# Editing a helical minibinder against a bacterial toxin

The target is a bacterial toxin, or possibly one domain of it: MTKKCNYSFSAEKNYKLISERKVSFEEIISVIESNCLLDIIEHPNPNKYSEQKMYIVKFNEYAYLVPFISEVDRAVFLKTIIPRHKATQKYLKIGKSNEK

The starting binder is an 88-residue miniprotein: QKKKKKLSKKEKKMLKYMMEYLKFAHEKIKKYRKKSGSDYNPKLFKMFKKRMKQTLKDMYKLAKKMGKGGKKVKKKIKYYKKELKKAQ

A model of the two together, with the target as the first chain:
Amino acid sequence: MTKKCNYSFSAEKNYKLISERKVSFEEIISVIESNCLLDIIEHPNPNKYSEQKMYIVKFNEYAYLVPFISEVDRAVFLKTIIPRHKATQKYLKIGKSNEK
Amino acid sequence: QKKKKKLSKKEKKMLKYMMEYLKFAHEKIKKYRKKSGSDYNPKLFKMFKKRMKQTLKDMYKLAKKMGKGGKKVKKKIKYYKKELKKAQ
Repeated sequence: MTKKCNYSFSAEKNYKLISERKVSFEEIISVIESNCLLDIIEHPNPNKYSEQKMYIVKFNEYAYLVPFISEVDRAVFLKTIIPRHKATQKYLKIGKSNEK
Repeated sequence: QKKKKKLSKKEKKMLKYMMEYLKFAHEKIKKYRKKSGSDYNPKLFKMFKKRMKQTLKDMYKLAKKMGKGGKKVKKKIKYYKKELKKAQ
């Protein structure tokens, strides 16, 4: 039996993300809970950010990296939402006919 | 016109963000309520409504602190409260 995660985030960070990037934690959580994750990866700098993982989330035809910290009892704290061109290319295969 | 001698720089910046959030969330509740098409999402509709209500409460506290300078903010609060009642 799989129990759902309890997501949390900073309200101040959410306001900044909406203002600067037009994306919200609420929308990202909805994608995660709908089993529409593209991937979950380790932080690329594990020596400095150990225990951090990142969701890779498709939203509005773009891929976002969502760093998070897992805690006990399936508590998950979302740190930020990062639009990433390279992830969009890798996971959404946008605009590519030449694979050579 | 004299206003907002009482808001700190941090409070002024937060108020600006809250104003932008209300515009953003108002568009989102209209989007996610539409029953036709792929945008219908009652969970997000409810989440944004709850979020807007709390944001309006926080904005009202700042507007009261501003005294006369908060009149424009209170007018915005009344507008969005009316829009939230329509969305229920």

The site spans two helical stretches of the toxin. One carries E12, Y15, K16, I18, S19 and E20, the other E26, E27, I29 and S30, with K22 and S24 in the loop between them. Every structure and binding outcome here is a computed prediction, with no affinity measurement behind it.

## V73A

V73A leaves predicted binding about where it was. The edit shortens a side chain in binder helix 3, but neither version docks convincingly, so there are no contacts to interpret. The starting design remains the running best.

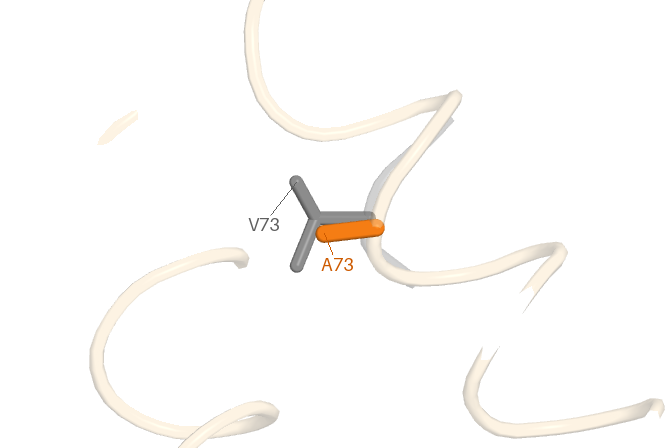
V73A, with the old side chain gray and the new one orange; target residues, blue in close-ups, are too distant to be drawn. Dashes in these pictures mark polar contacts in a single prediction; only those that persist from model to model count as bonds in the text.

## M59I

M59I is predicted to be harmless but no help, and is dropped. The isoleucine, in binder helix 2, makes no consistent contact with the toxin.

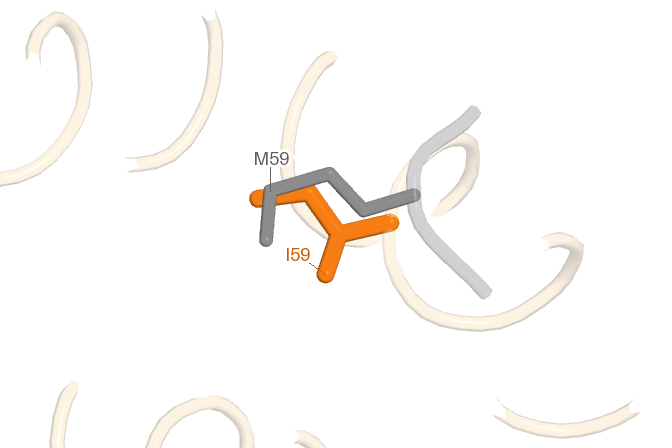
M59I, with no target residue near enough to draw.

## Y21F/K28D

Y21F/K28D comes out level with the start in the prediction and is set aside. Binder helix 1 loses a hydroxyl and has a charge reversed, but the docking stays too uncertain to explain the result.

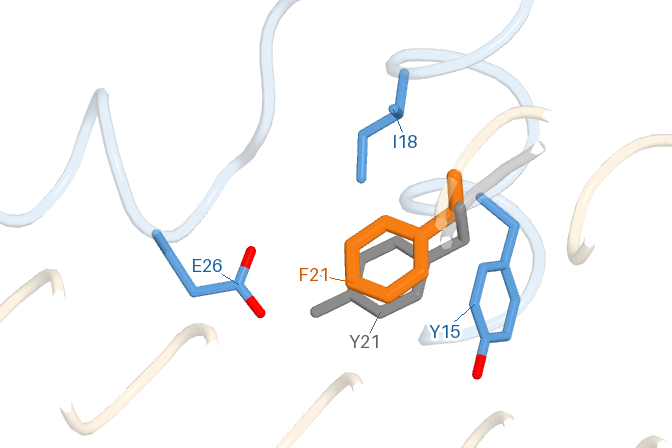
The Y21F edit of this pair, with target Y15, I18 and E26.

## Y21F

Y21F alone is predicted to bind better and becomes the running best. The binder now settles into a defined position, with F21 against target Y15 and I18, a hydrophobic patch that suits a phenyl ring.

The previous mutant differs only by K28D, which therefore appears to cancel the gain. Binder K28 lies against target E27 here, where an aspartate would plausibly be repelled.

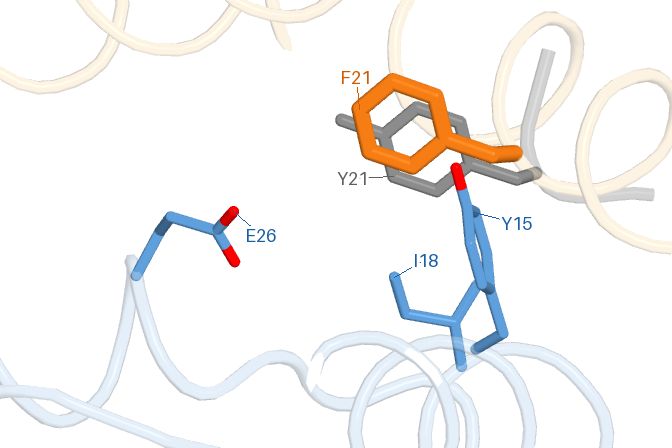
Y21F beside target Y15, I18 and E26.

## Y17F/E20A

Added to Y21F, Y17F/E20A is a predicted loss and is discarded. In binder helix 1, F17 keeps the tyrosine's contact with target Y15 and also reaches K16, while alanine gives up the hydrogen bond from binder E20 to target S19. That missing bond is a likely cause, though the two edits are not separated.

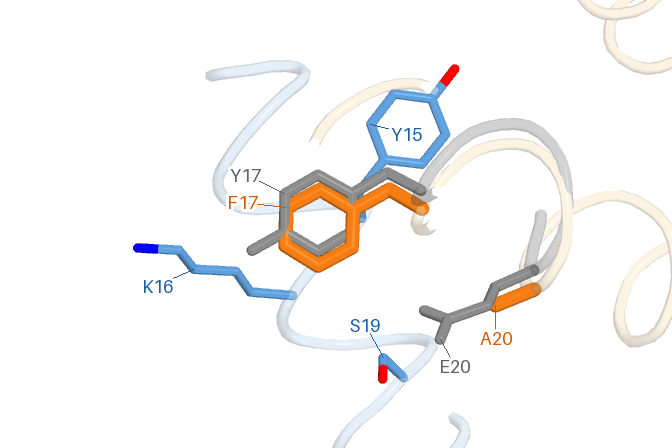
Y17F/E20A with target Y15, K16 and S19.

## Y17R

Y17R comes out behind the running best in the prediction, so tyrosine stays. The arginine lies along target K16 and S19 and forms a salt bridge with target E20, but the contact with target Y15 is gone. In this background, the ion pair may not repay the lost packing.

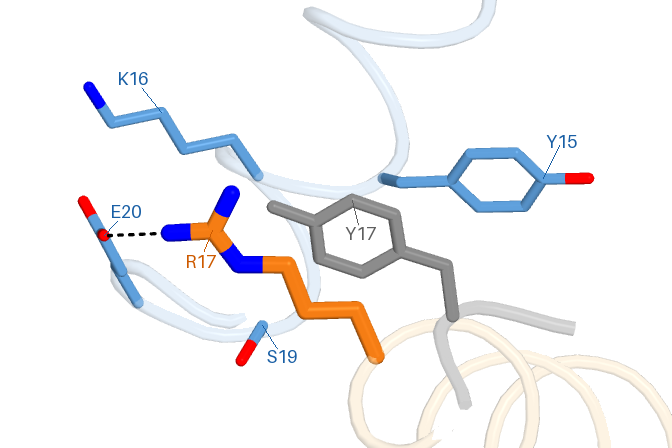
Y17R with target Y15, K16, S19 and E20.

## R51N

R51N brings a large predicted gain and joins Y21F in the running best. In binder helix 2, a salt bridge to target E26 becomes a hydrogen bond to the same residue. Binder F24 now meets target E27 and binder M47 meets target I29, while binder K28 and Y32 lose contacts with E27.

Giving up a salt bridge looks costly, but arginine is long and needs room. The compact amide may let the helices seat more comfortably while still offering the carboxylate a partner.

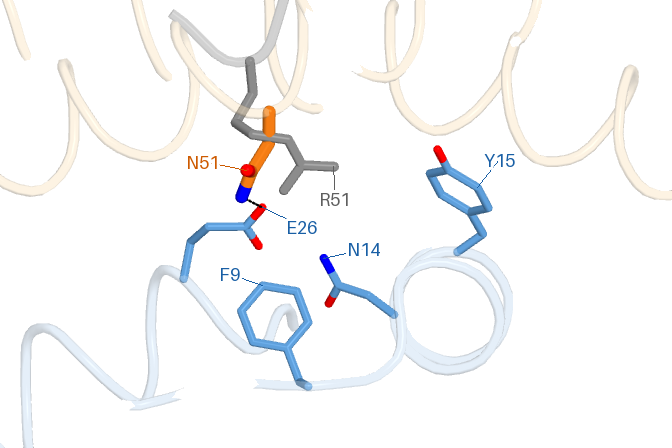
R51N with target F9, N14, Y15 and E26.

## K10R/L44A

K10R/L44A is predicted to be advantageous, and both edits are carried forward. In binder helix 1, R10 forms a salt bridge with target E12, where lysine had no lasting partner. In helix 2, L44 rested on target E26, E27 and S30, whereas alanine only grazes E26 and S30.

Binder K28 and Y32 regain target E27, and binder K43 no longer sits near the like charge of target K4. Either the new ion pair or the removal of a greasy side chain from a polar surface could be responsible.

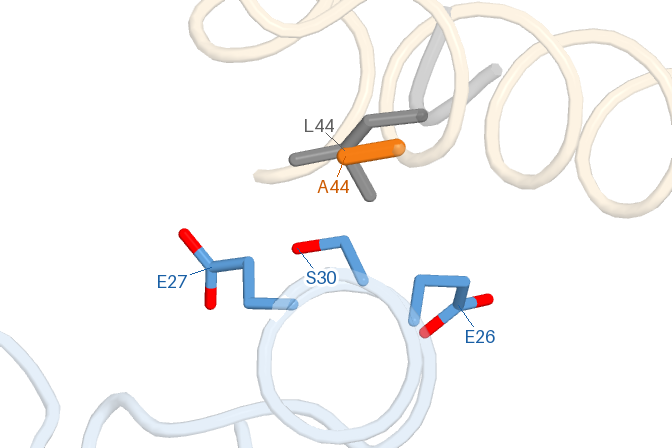
The L44A edit with target E26, E27 and S30.

## F24Y

F24Y is predicted to be tolerated, without a gain, and is not kept. This helix 1 ring still lies against target I18, K22 and E27, loses S24, and adds hydrogen bonds to E27 and the K22 backbone. Those bonds may only just cover the cost of taking the hydroxyl out of water.

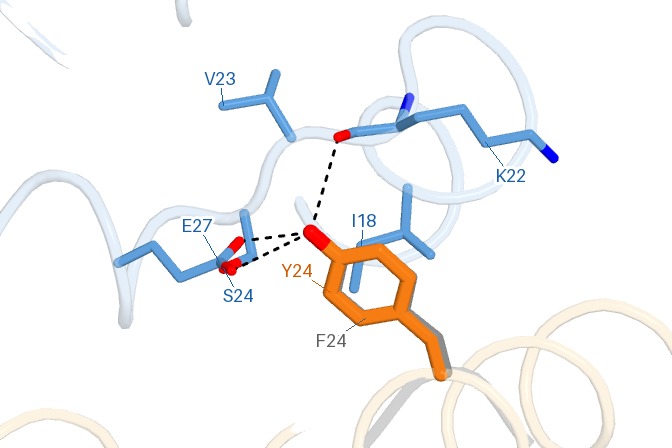
F24Y with target I18, K22, V23, S24 and E27.

## F21L

With F21L the design is predicted to bind far worse, and phenylalanine stays. Leucine still touches target Y15 and I18, so the local partners alone do not explain the drop. Farther away, binder K43 and M47 both lose their packing against target S30, suggesting that the broad, flat ring helps position the whole binder.

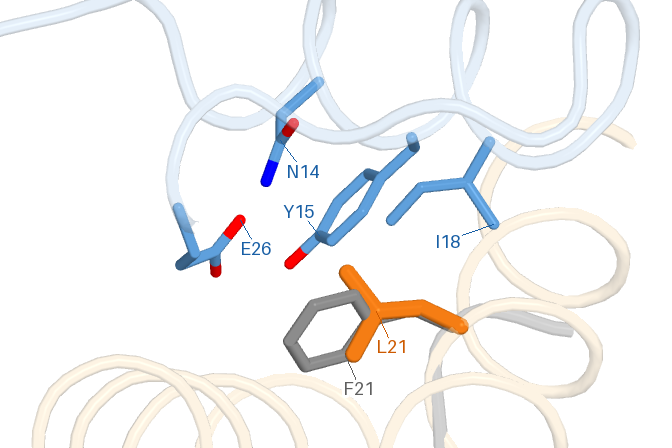
F21L with target N14, Y15, I18 and E26.

## Y17R/F21Y

Y17R/F21Y makes no clear difference to the prediction, and the running best stands. Binder Y17 now spans target Y15, K16 and S19; arginine keeps only K16 and adds a salt bridge to target E20. Binder Y21 retains the packing against target Y15 and I18 and donates a hydrogen bond to E26, while binder F24 slips off target E27. These gains and losses may balance.

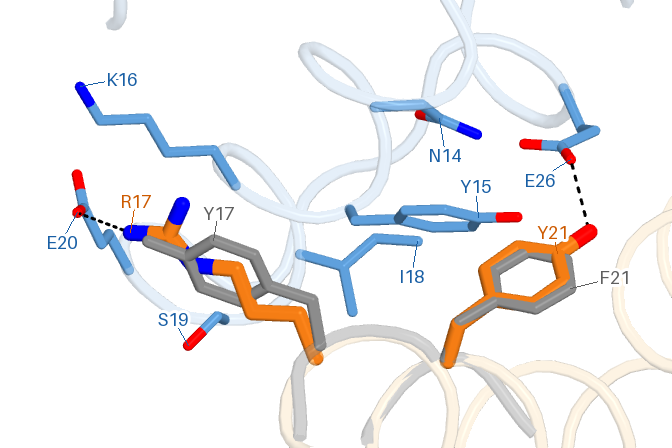
Y17R/F21Y with target N14, Y15, K16, I18, S19, E20 and E26.

## Y17R on K10R/Y21F/L44A/R51N

This time Y17R is predicted to be harmless, though it earns no place in the running best. Arginine gives up target S19 and pairs with target E20, and binder M47 loses target S30. Unlike the earlier single mutant, it holds target Y15 as well as K16. That cannot be the whole explanation, since Y17R/F21Y is tolerated without this Y15 contact; the intervening edits may have made the interface more forgiving.

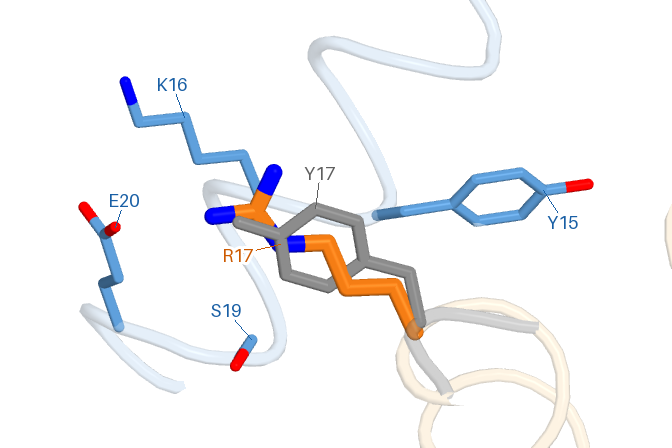
Y17R beside target Y15, K16, S19 and E20.

## M14L

The prediction puts M14L level with the running best, so methionine stays. In binder helix 1, M14 touches target E12 and Y15, while leucine touches only Y15. A hydrophobic contact with that ring seems sufficient here.

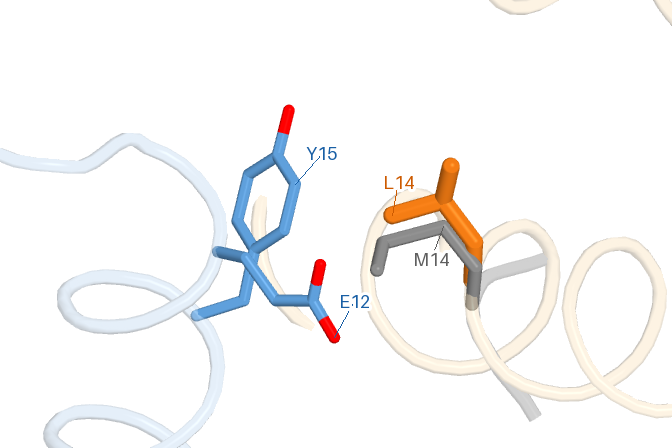
M14L with target E12 and Y15.

## Y17R/F24Y

Y17R/F24Y yields neither a predicted gain nor a loss and is not adopted. Binder R17 again trades target S19 for the salt bridge to target E20. Binder Y24 keeps the phenylalanine's packing and adds hydrogen bonds to target E27 and the K22 backbone, while binder M47 leaves target S30. Two individually neutral edits stay neutral together, despite the extra polar contacts.

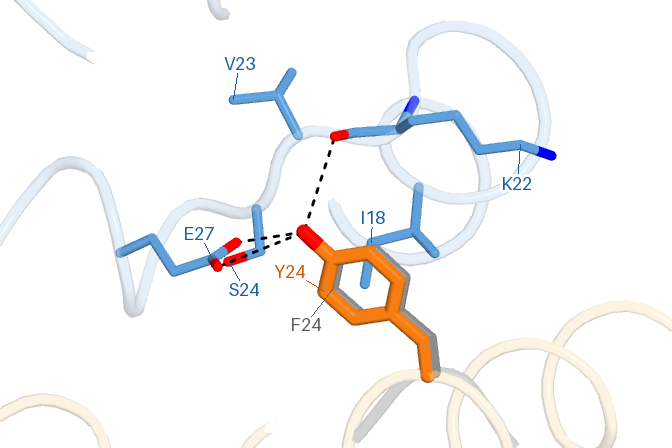
The F24Y edit of this pair, with target I18, K22, V23, S24 and E27.

## Y17R/V73A

Y17R/V73A is predicted to bind about as well as the running best, which is retained. Binder R17 touches target Y15 and K16 and exchanges S19 for target E20, while position 73 has no stable target contact as valine or alanine. Binder F24 loses target E27 and binder M47 loses target S30, apparently at little net cost.

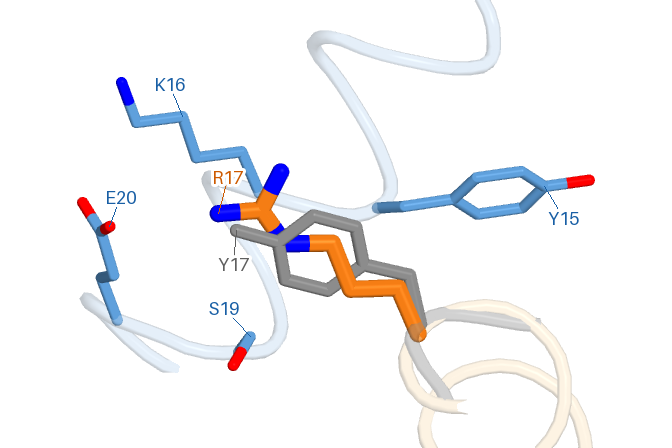
The Y17R edit of this pair, with target Y15, K16, S19 and E20.

## F21Y

F21Y, restoring the starting residue, is predicted to be tolerated but brings no advantage, so F21 stays. Tyrosine covers target Y15 and I18 as phenylalanine does and adds a hydrogen bond to target E26. Set against F21L, this suggests that the aromatic ring is what matters. The contacts do not explain why removing the hydroxyl helps only in the starting background.

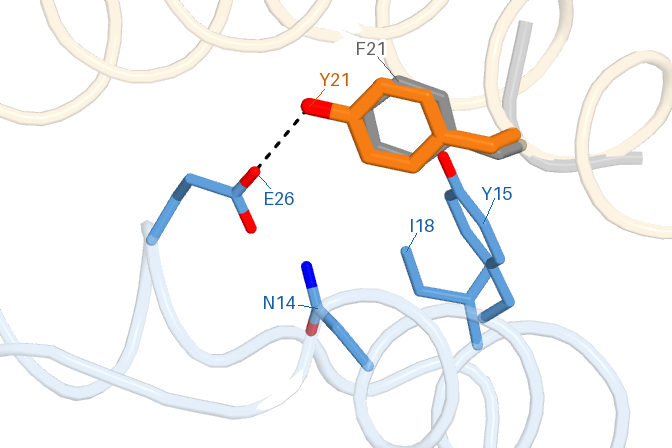
F21Y with target N14, Y15, I18 and E26.

## The final design: K10R/Y21F/L44A/R51N

The overall best has a confidently modelled interface and is predicted to bind far better than the start: QKKKKKLSKREKKMLKYMMEFLKFAHEKIKKYRKKSGSDYNPKAFKMFKKNMKQTLKDMYKLAKKMGKGGKKVKKKIKYYKKELKKAQ

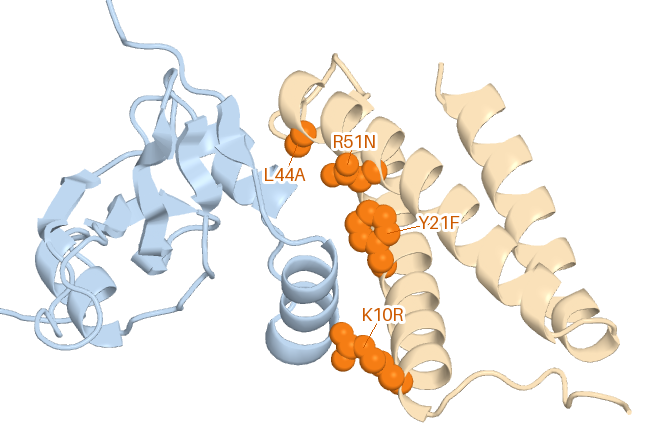
The whole final complex, with the target pale blue, the binder pale orange and the side chains that differ from the start as orange spheres.

## What this target wants from a binder

The predictions favor an aromatic ring at binder position 21, against target Y15 and I18. Phenylalanine serves, as does tyrosine once the other edits are present. Binder M14, Y17 and M18 surround target Y15, binder T55 hydrogen-bonds to it, and binder F24 extends the packing toward target K22, S24 and E27. In the final background, leucine at 14, arginine at 17 and tyrosine at 24 are tolerated.

Facing target E26, the predictions strongly prefer a compact asparagine to arginine at binder position 51, with binder M47 and F48 packing alongside. Polar contacts complete the interface: binder K28 and Y32 to target E27, binder E20 to target S19, binder N41 to target S30, and binder K43 to target E33. Arginine at 10, facing target E12, and a small alanine at 44 are favored as a pair.

The predictions argue against leucine at binder position 21, against the Y17F/E20A combination and, more tentatively, against aspartate at 28. Extra hydrogen bonds or salt bridges at 17, 21 and 24 bring no predicted gain, so fit appears to matter more here than additional polar contacts.